The target was glutathione peroxidase from Variovorax.

Target sequence: MTDATERPPLPDRLSTDARSPFHLPTAFEHEIGIRFNGKERLDVEEYCISEGWIKVPAGKTVDRKGHPLLLKLKGAVEVYYR

Starting nanobody, numbered sequentially along the chain like the target: QVQLQESGGGLVQAGGSLRLSCAASGRTDYVKNVGWFRQAPGKEREFVAAIRTLYGNTKYVDSVKGRFTISRDNSKNTVYLEMNSLKPEDTAVYYCGAAYPTIPFEIREEVIVYWGQGTQVTVSS

Predicted starting complex, target first:
């Protein structure tokens, strides 16, 4: 039997940055969907439901350390396992 | 920035195998989702396979499931596409594309930030 019933609850805040306290590696083993203001977003690197924002890359622009510049967009956030 | 270089393409008979490589160089720390796409003459470029290099999970288009395997060697910053049981309809230019590590694992052209130049795969009858 696989572990399909052991998916962690999707947290209020989740980040793909392994150094973030909001990084939850086990969630990334599953398909996660995000809607922002009712529309699907594929470019989300961090979200927070309770504060109502997502962080997305600003195109290909990077800072001096090569990190993508992130935009914080305020709005309604829905997250779900697919 | 990041440069992607595909290699391993060529001419092969139907039923044969090829292994494509996508070697990444430059500031690769922030491009962790890698996908293979292909474009046959007169057709739109289509998704083939993708991998989250950090976690190893993969996705495939249905027409290649069971025949193609995507894998990675993080020590070489390289992603591979092992193509077995090749068919003439697999003939295309194969491109690798890299994306930032996004929470959704949906590798579509719109999220690709770096593309390779492509490698030709030709499968003869």
């Amino acid at each position: 039997m696989t572990d399909a019933t052991e998916r962690p609850p999707l947290p209020d805040r989740l980040s793909t940055d392994a150094r973030s306290p909001f990084h939850l590696p086990t969630a990334f083993e599953h398909e996660i969907g995000i809607r922002f203001n009712g529309k699907e977003r594929l470019d989300v690197e961090e979200y927070c439901i309770s504060e109502g924002w997502i962080k997305v890359p600003a195109g290909k622009t990077v800072d001096r350390k090569g990190h993508p510049l992130l935009l914080k967009l305020k709005g309604a956030v829905e997250v779900y396992y697919r | 920035q990041v440069q992607l270089q595909e290699s391993g393409g060529g001419l092969v008979q139907a039923g044969g195998s090829l292994r494509l490589s996508c070697a990444a160089s430059g500031r690769t720390d922030y491009v962790k989702n890698v996908g293979w796409f292909r474009q046959a003459p007169g057709k739109e470029r289509e998704f083939v396979a993708a991998i989250r290099t950090l976690y190893g999970n993969t996705k495939y288009v249905d027409s290649v499931k069971g025949r193609f395997t995507i894998s990675r060697d993080n020590s070489k910053n390289t992603v591979y596409l092992e193509m077995n049981s090749l068919k003439p309809e697999d003939t295309a230019v194969y491109y690798c594309g890299a994306a930032y590590p996004t929470i959704p694992f949906e590798i579509r052209e719109e999220v690709i930030v770096y593309w390779g130049q492509g490698t030709q795969v030709t499968v003869s009858s």

All structures here were predicted, and every binding outcome was computed from them rather than measured.

## Step 1: K59R, Y100K

Modeling suggested that, upon K59R and Y100K, the binder lost much of its affinity. In the starting design, which remained the reference, K59 in CDR2 formed a salt bridge with target E31, and Y100 in CDR3 lay against target P57 and P68. The variant could not be placed reliably. Arginine preserved the charge at 59, so trading a ring for a charged chain beside two prolines seemed the likelier cause.

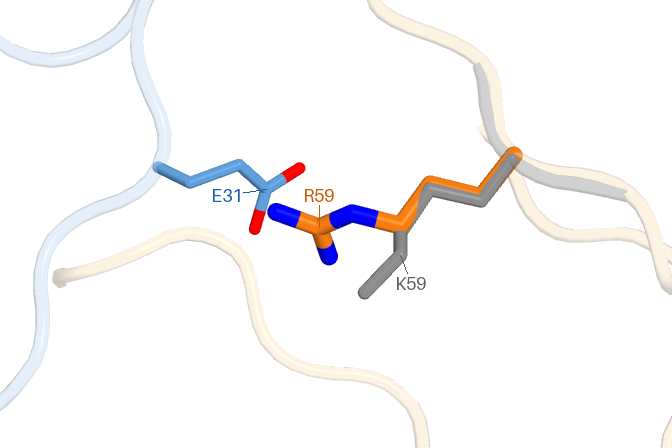
K59R near target E31, overlaid on the earlier pose, with the old side chain gray, the new one orange and target residues blue. Each close-up shows one of several predicted models, with close polar atoms joined by dashes; the text counts only contacts that most of the models share.

## Step 2: Y55F, I103V, Y114P

Binding was evaluated for Y55F, I103V and Y114P, which together hurt predicted binding badly and were dropped. No dependable pose emerged. Y55 in CDR2 had hydrogen-bonded to target H23, which phenylalanine cannot do. I103 in CDR3 had nestled among target L14, F28, I32, I34 and Y47, a hydrophobic pocket that valine would fill less well. Y114 had no stable contact, but proline could have distorted the base of CDR3.

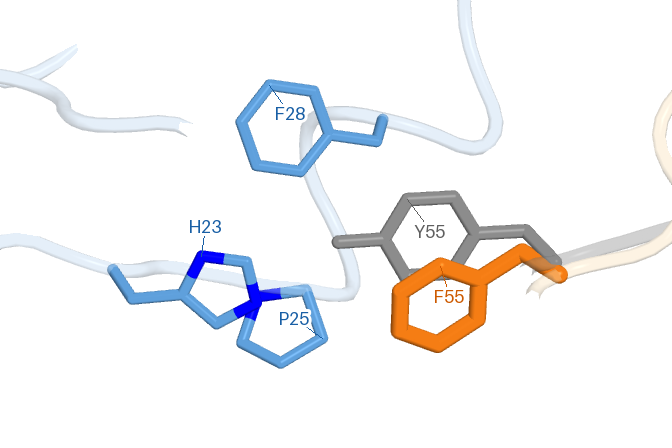
Y55F overlaid on the earlier pose, with target H23, P25 and F28.

## Step 3: R52H, Y100F

R52H and Y100F yielded a binder predicted to be about equivalent to the reference, and neither was kept. R52 in CDR2 had only grazed target F28, and histidine made no lasting contact. F100 still covered target P57 and P68 and also reached K60 and V62, suggesting that the hydroxyl was dispensable. Meanwhile, binder I103 lost its packing against target V44 and E45.

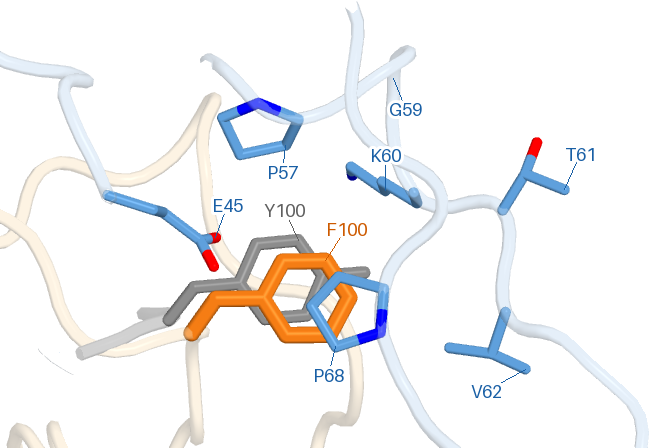
Y100F among target residues including P57, K60, V62 and P68.

## Step 4: T102S, P104V, V111I

Carrying T102S, P104V and V111I, all in CDR3, the modeled complex appeared about as stable as the reference, which stayed in place. S102 remained against target D43 but gave up threonine's packing and hydrogen bond with L42. V104 kept target I34 and L42 and added G33, while I111 rested on L42 as valine had. This nonpolar patch apparently accepted modest changes in shape.

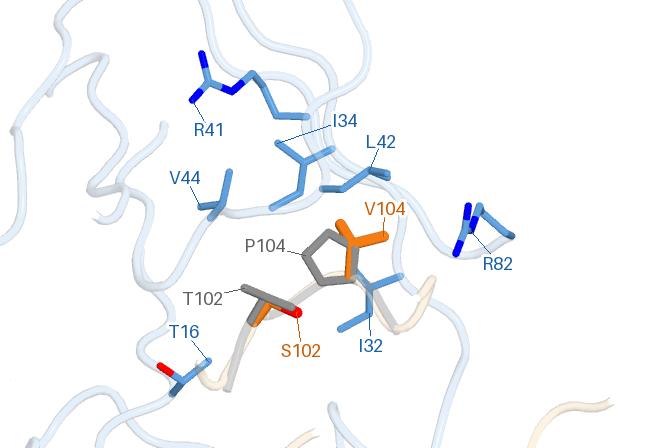
P104V and T102S near target I34, L42 and V44.

## Step 5: R52Q, Y55K

Upon R52Q and Y55K, the binder lost predicted affinity, and both were discarded. Q52 brushed target F28 as arginine had. K55 stayed against target P25 and F28 and traded H23 for a salt bridge with E29. Binder I103 also lost packing against target V44, E45 and E46. An exposed salt bridge competes with water and may not have repaid these losses.

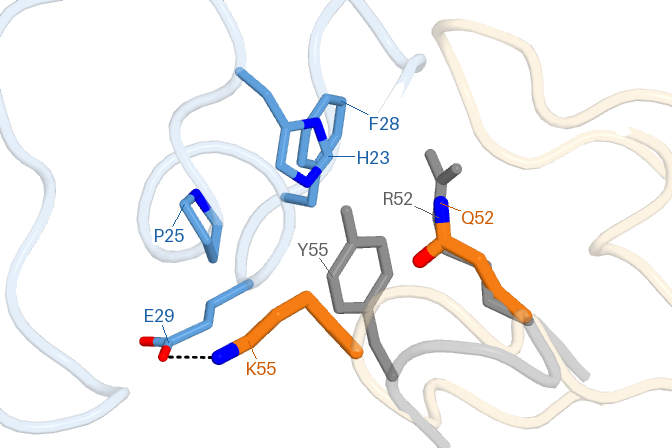
Y55K and R52Q with target H23, P25, F28 and E29.

## Step 6: P101R, E110Q

The CDR3 mutations P101R and E110Q neither helped nor hurt computed binding appreciably, so the reference stood. P101 had hydrogen-bonded to target T16 through its backbone. R101 also bonded to T16 and added a salt bridge with D17, while Q110 lost a marginal contact with target L42. Any benefit from the charge pair may have been offset by losing proline's rigidity.

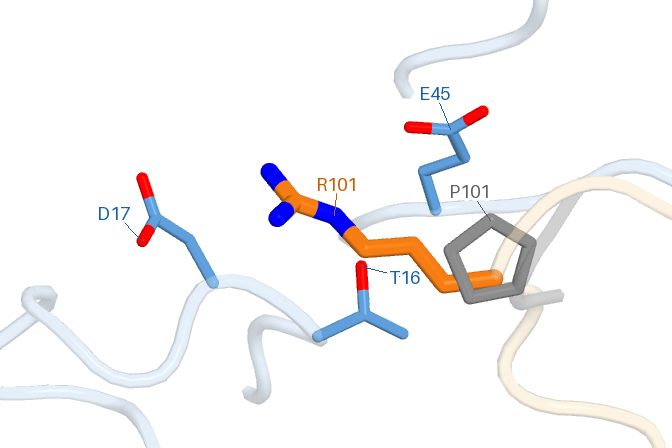
P101R with target T16, D17 and E45.

## Step 7: Y100F, T102S, I107L

Y100F, T102S and I107L yielded a tighter predicted binder, which became the reference. F100 again extended from target P57 and P68 to K60 and V62, and the backbone of binder I112 bonded to K60. S102 kept only target D43, and position 107 in CDR3 had no consistent contact before or after. Y100F and T102S had each appeared in a neutral variant, so the gain could have come from their pairing or from L107 shaping the loop.

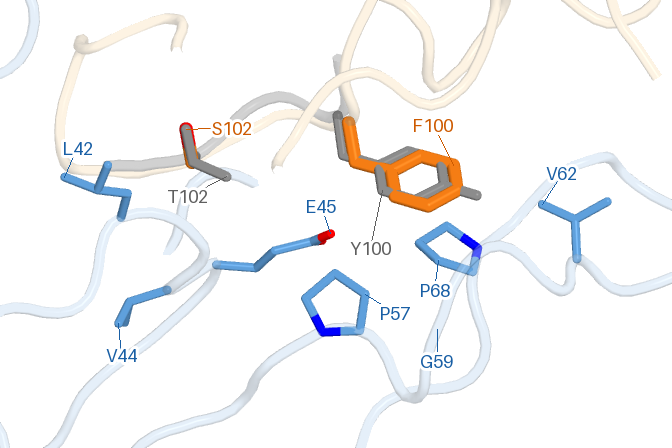
Y100F and T102S near target L42, V44, P57, V62 and P68.

## Step 8: Y55R, R108K

With Y55R and R108K, the modeled complex appeared roughly as stable as the reference, and neither was adopted. Like lysine earlier, R55 lay on target P25 and F28 and swapped the H23 hydrogen bond for a salt bridge with E29. In CDR3, the shorter K108 stayed on target L42 but lost arginine's salt bridge with E40. Neither original polar contact seemed essential, although gains and losses could have canceled.

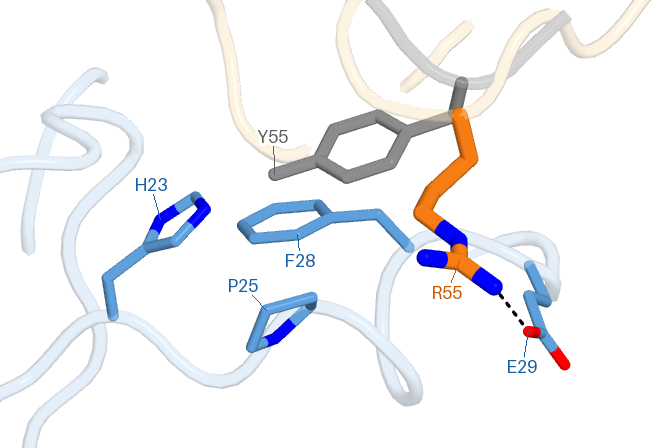
Y55R with target H23, P25, F28 and E29.

## Step 9: R52K, S102D, I112V

Modeling indicated a large loss of affinity upon R52K, S102D and I112V, which were set aside. The contacts showed little damage: K52 gained a hydrogen bond to the backbone of target F28, and V112 preserved the backbone bond to target K60. D102, however, sat against target D43 where serine had been, making repulsion between carboxylates a plausible explanation.

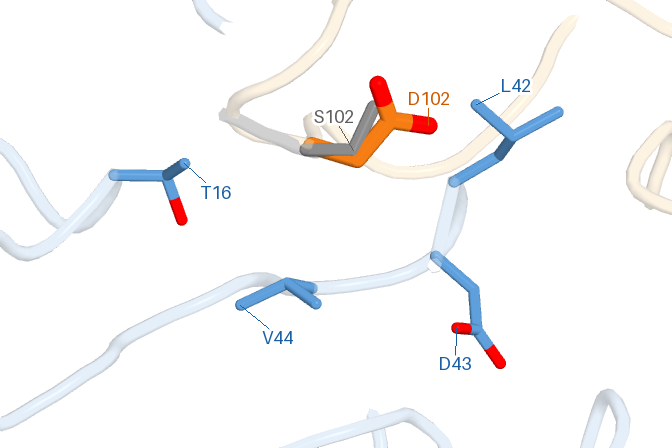
S102D with target T16, L42, D43 and V44.

## Step 10: Y55L, P104F

Y55L and P104F left predicted binding about the same and were not carried forward. L55 touched only target F28, giving up H23 and P25. The larger F104 left target I34 and spread over G33, E40, L42 and R82. Its extra surface may have compensated at 55, or both positions may simply have been tolerant.

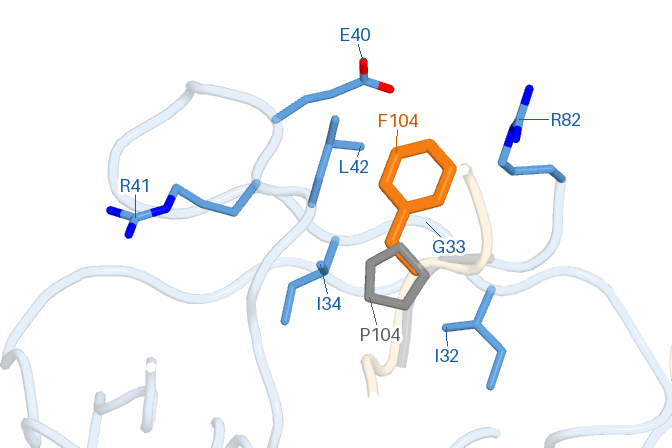
P104F among target residues including G33, I34, E40, L42 and R82.

## Step 11: F100W, P104V

F100W and P104V gave a binder computed to roughly match the reference, which was retained. W100 covered target P57, K60, V62 and P68, as phenylalanine had, and added a hydrogen bond to the G59 backbone. V104 again added target G33 to I34 and L42. The surface facing position 100 appeared to have room for a larger ring.

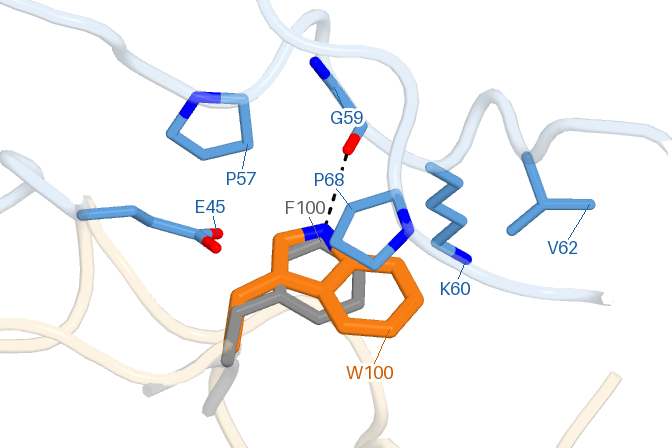
F100W with target E45, P57, G59, K60, V62 and P68.

## Step 12: K32E, L54S

Carrying K32E in CDR1 and L54S in CDR2, the complex was predicted to be more stable, and this design became the reference. Neither position contacted the target consistently before or after, so the contacts did not explain the gain. An indirect effect on loop conformation or overall charge was possible.

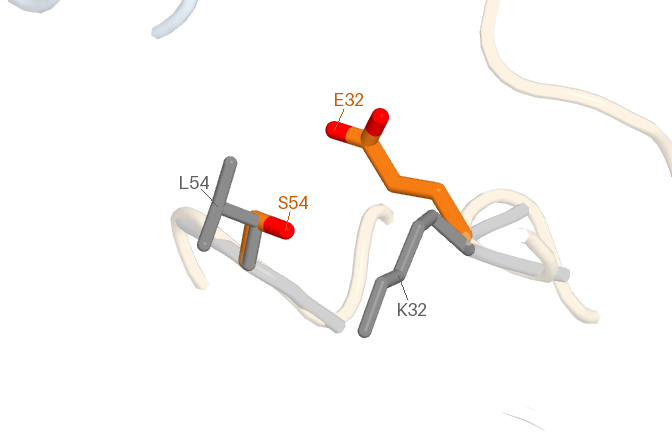
K32E and L54S, with no target residue close enough to draw.

## Step 13: F100Y, S102T

Upon F100Y and S102T, the binder's modeled affinity fell sharply, so F100 and S102 stayed. Y100 retreated to target P57 and P68, and binder I112 lost its backbone bond to target K60. T102 touched target D43 as serine had. Because L107 was still present, this reversal suggested that one or both of the step 7 mutations at 100 and 102 mattered in this background.

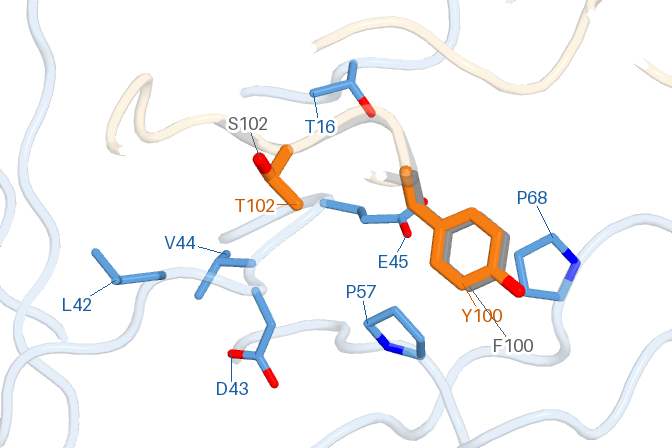
F100Y and S102T near target L42, D43, P57 and P68.

## Step 14: R27W, R52W

R27W and R52W hurt predicted binding severely and were dropped. R27 in CDR1 had lain along target R64 and K65, hydrogen-bonding to the R64 backbone, whereas W27 made no persistent contact. W52 packed more fully on target F28, but binder Y30 lost its hydrogen bond to target E45. Arginine's reach and flexibility probably suited the target loop better than a rigid ring, although crowding at 52 could also have contributed.

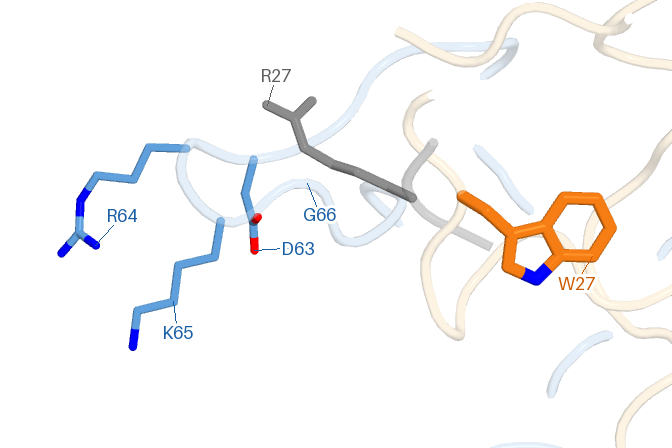
R27W beside target D63, R64, K65 and G66.

## Step 15: Y55E, Y114I

Y55E and Y114I yielded a much looser predicted binder, leaving the reference unchanged. The variant had no trustworthy pose. Glutamate replaced a ring that lay on target P25 and F28, and may have been repelled by E29, which had paired with K55 and R55. Y114 had only skimmed target V62, but it was also mutated when the pose failed in step 2, so a structural role remained possible.

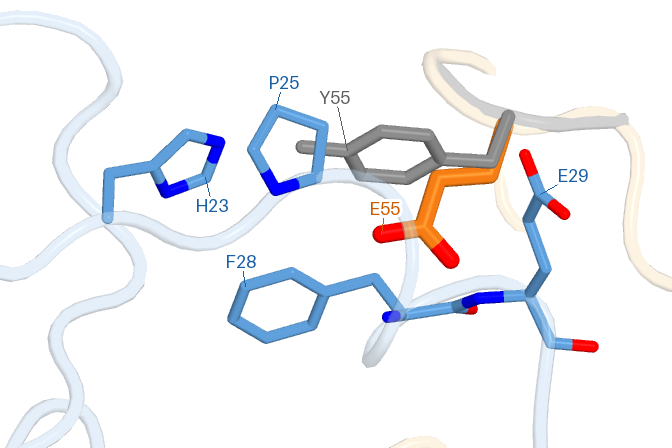
Y55E overlaid on the earlier pose, with target H23, P25, F28 and E29.

## Step 16: N33R, F100W

With N33R and F100W, the modeled complex appeared more stable than the reference, and both were kept. N33 in CDR1 had made no regular contact, whereas the longer R33 hydrogen-bonded to the backbone of target L42. W100 kept target P57, K60, V62 and P68, and binder S102 gained hydrogen bonds to the backbones of target L42 and V44. F100W had been neutral alongside P104V, which hinted at a contribution from R33 without isolating it.

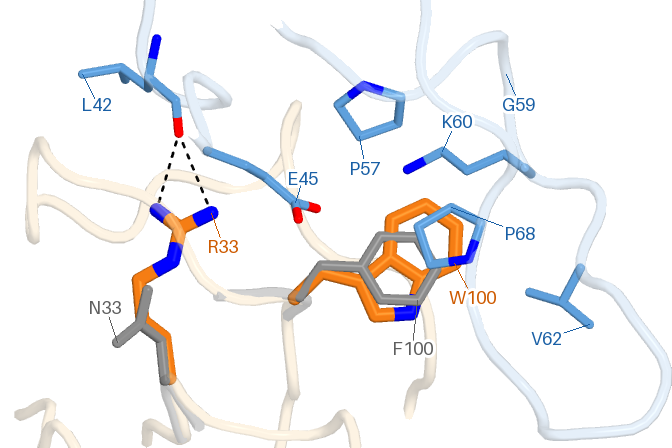
F100W and N33R near target L42, P57, K60, V62 and P68.

## What the predictions favored

The step 16 design was the best overall, with a confidently modeled interface and far better predicted binding than the start. It carried K32E, N33R, L54S, Y100W, T102S and I107L.

Final sequence: QVQLQESGGGLVQAGGSLRLSCAASGRTDYVERVGWFRQAPGKEREFVAAIRTSYGNTKYVDSVKGRFTISRDNSKNTVYLEMNSLKPEDTAVYYCGAAWPSIPFELREEVIVYWGQGTQVTVSS

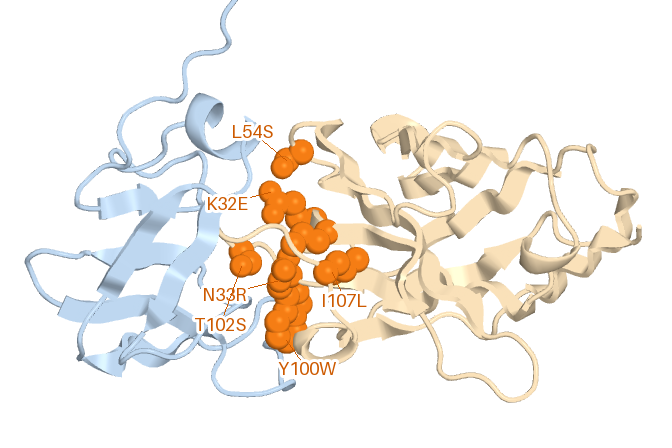
The final complex, with the target pale blue, the binder pale orange and side chains that differ from the start as orange spheres.

The predictions favored an interface centered on CDR3. Binder I103 filled the hydrophobic pocket of target L14, F28, I32, I34 and Y47 and paired its backbone with V44. Position 100 suited phenylalanine or tryptophan, spanning target P57, K60, V62 and P68. Position 102 suited a small, uncharged serine beside target D43, while nonpolar residues at 104 and 111 covered target L42.

Around this core, the best model used binder R27 and R33 to reach target backbone, Y30 against target E45, H67 and P68, and Y55 against target H23, P25 and F28, though arginine and leucine at 55 appeared in neutral variants. Binder K59 and R108 complemented target E31 and E40.

The predictions argued against acidic residues at binder positions 55 and 102, lysine at 100 and tryptophan at 27, and for caution in shrinking I103 or replacing Y114. Each warning was an inference from mutations made together. New salt bridges at the rim brought no net predicted gain in the variants that formed them.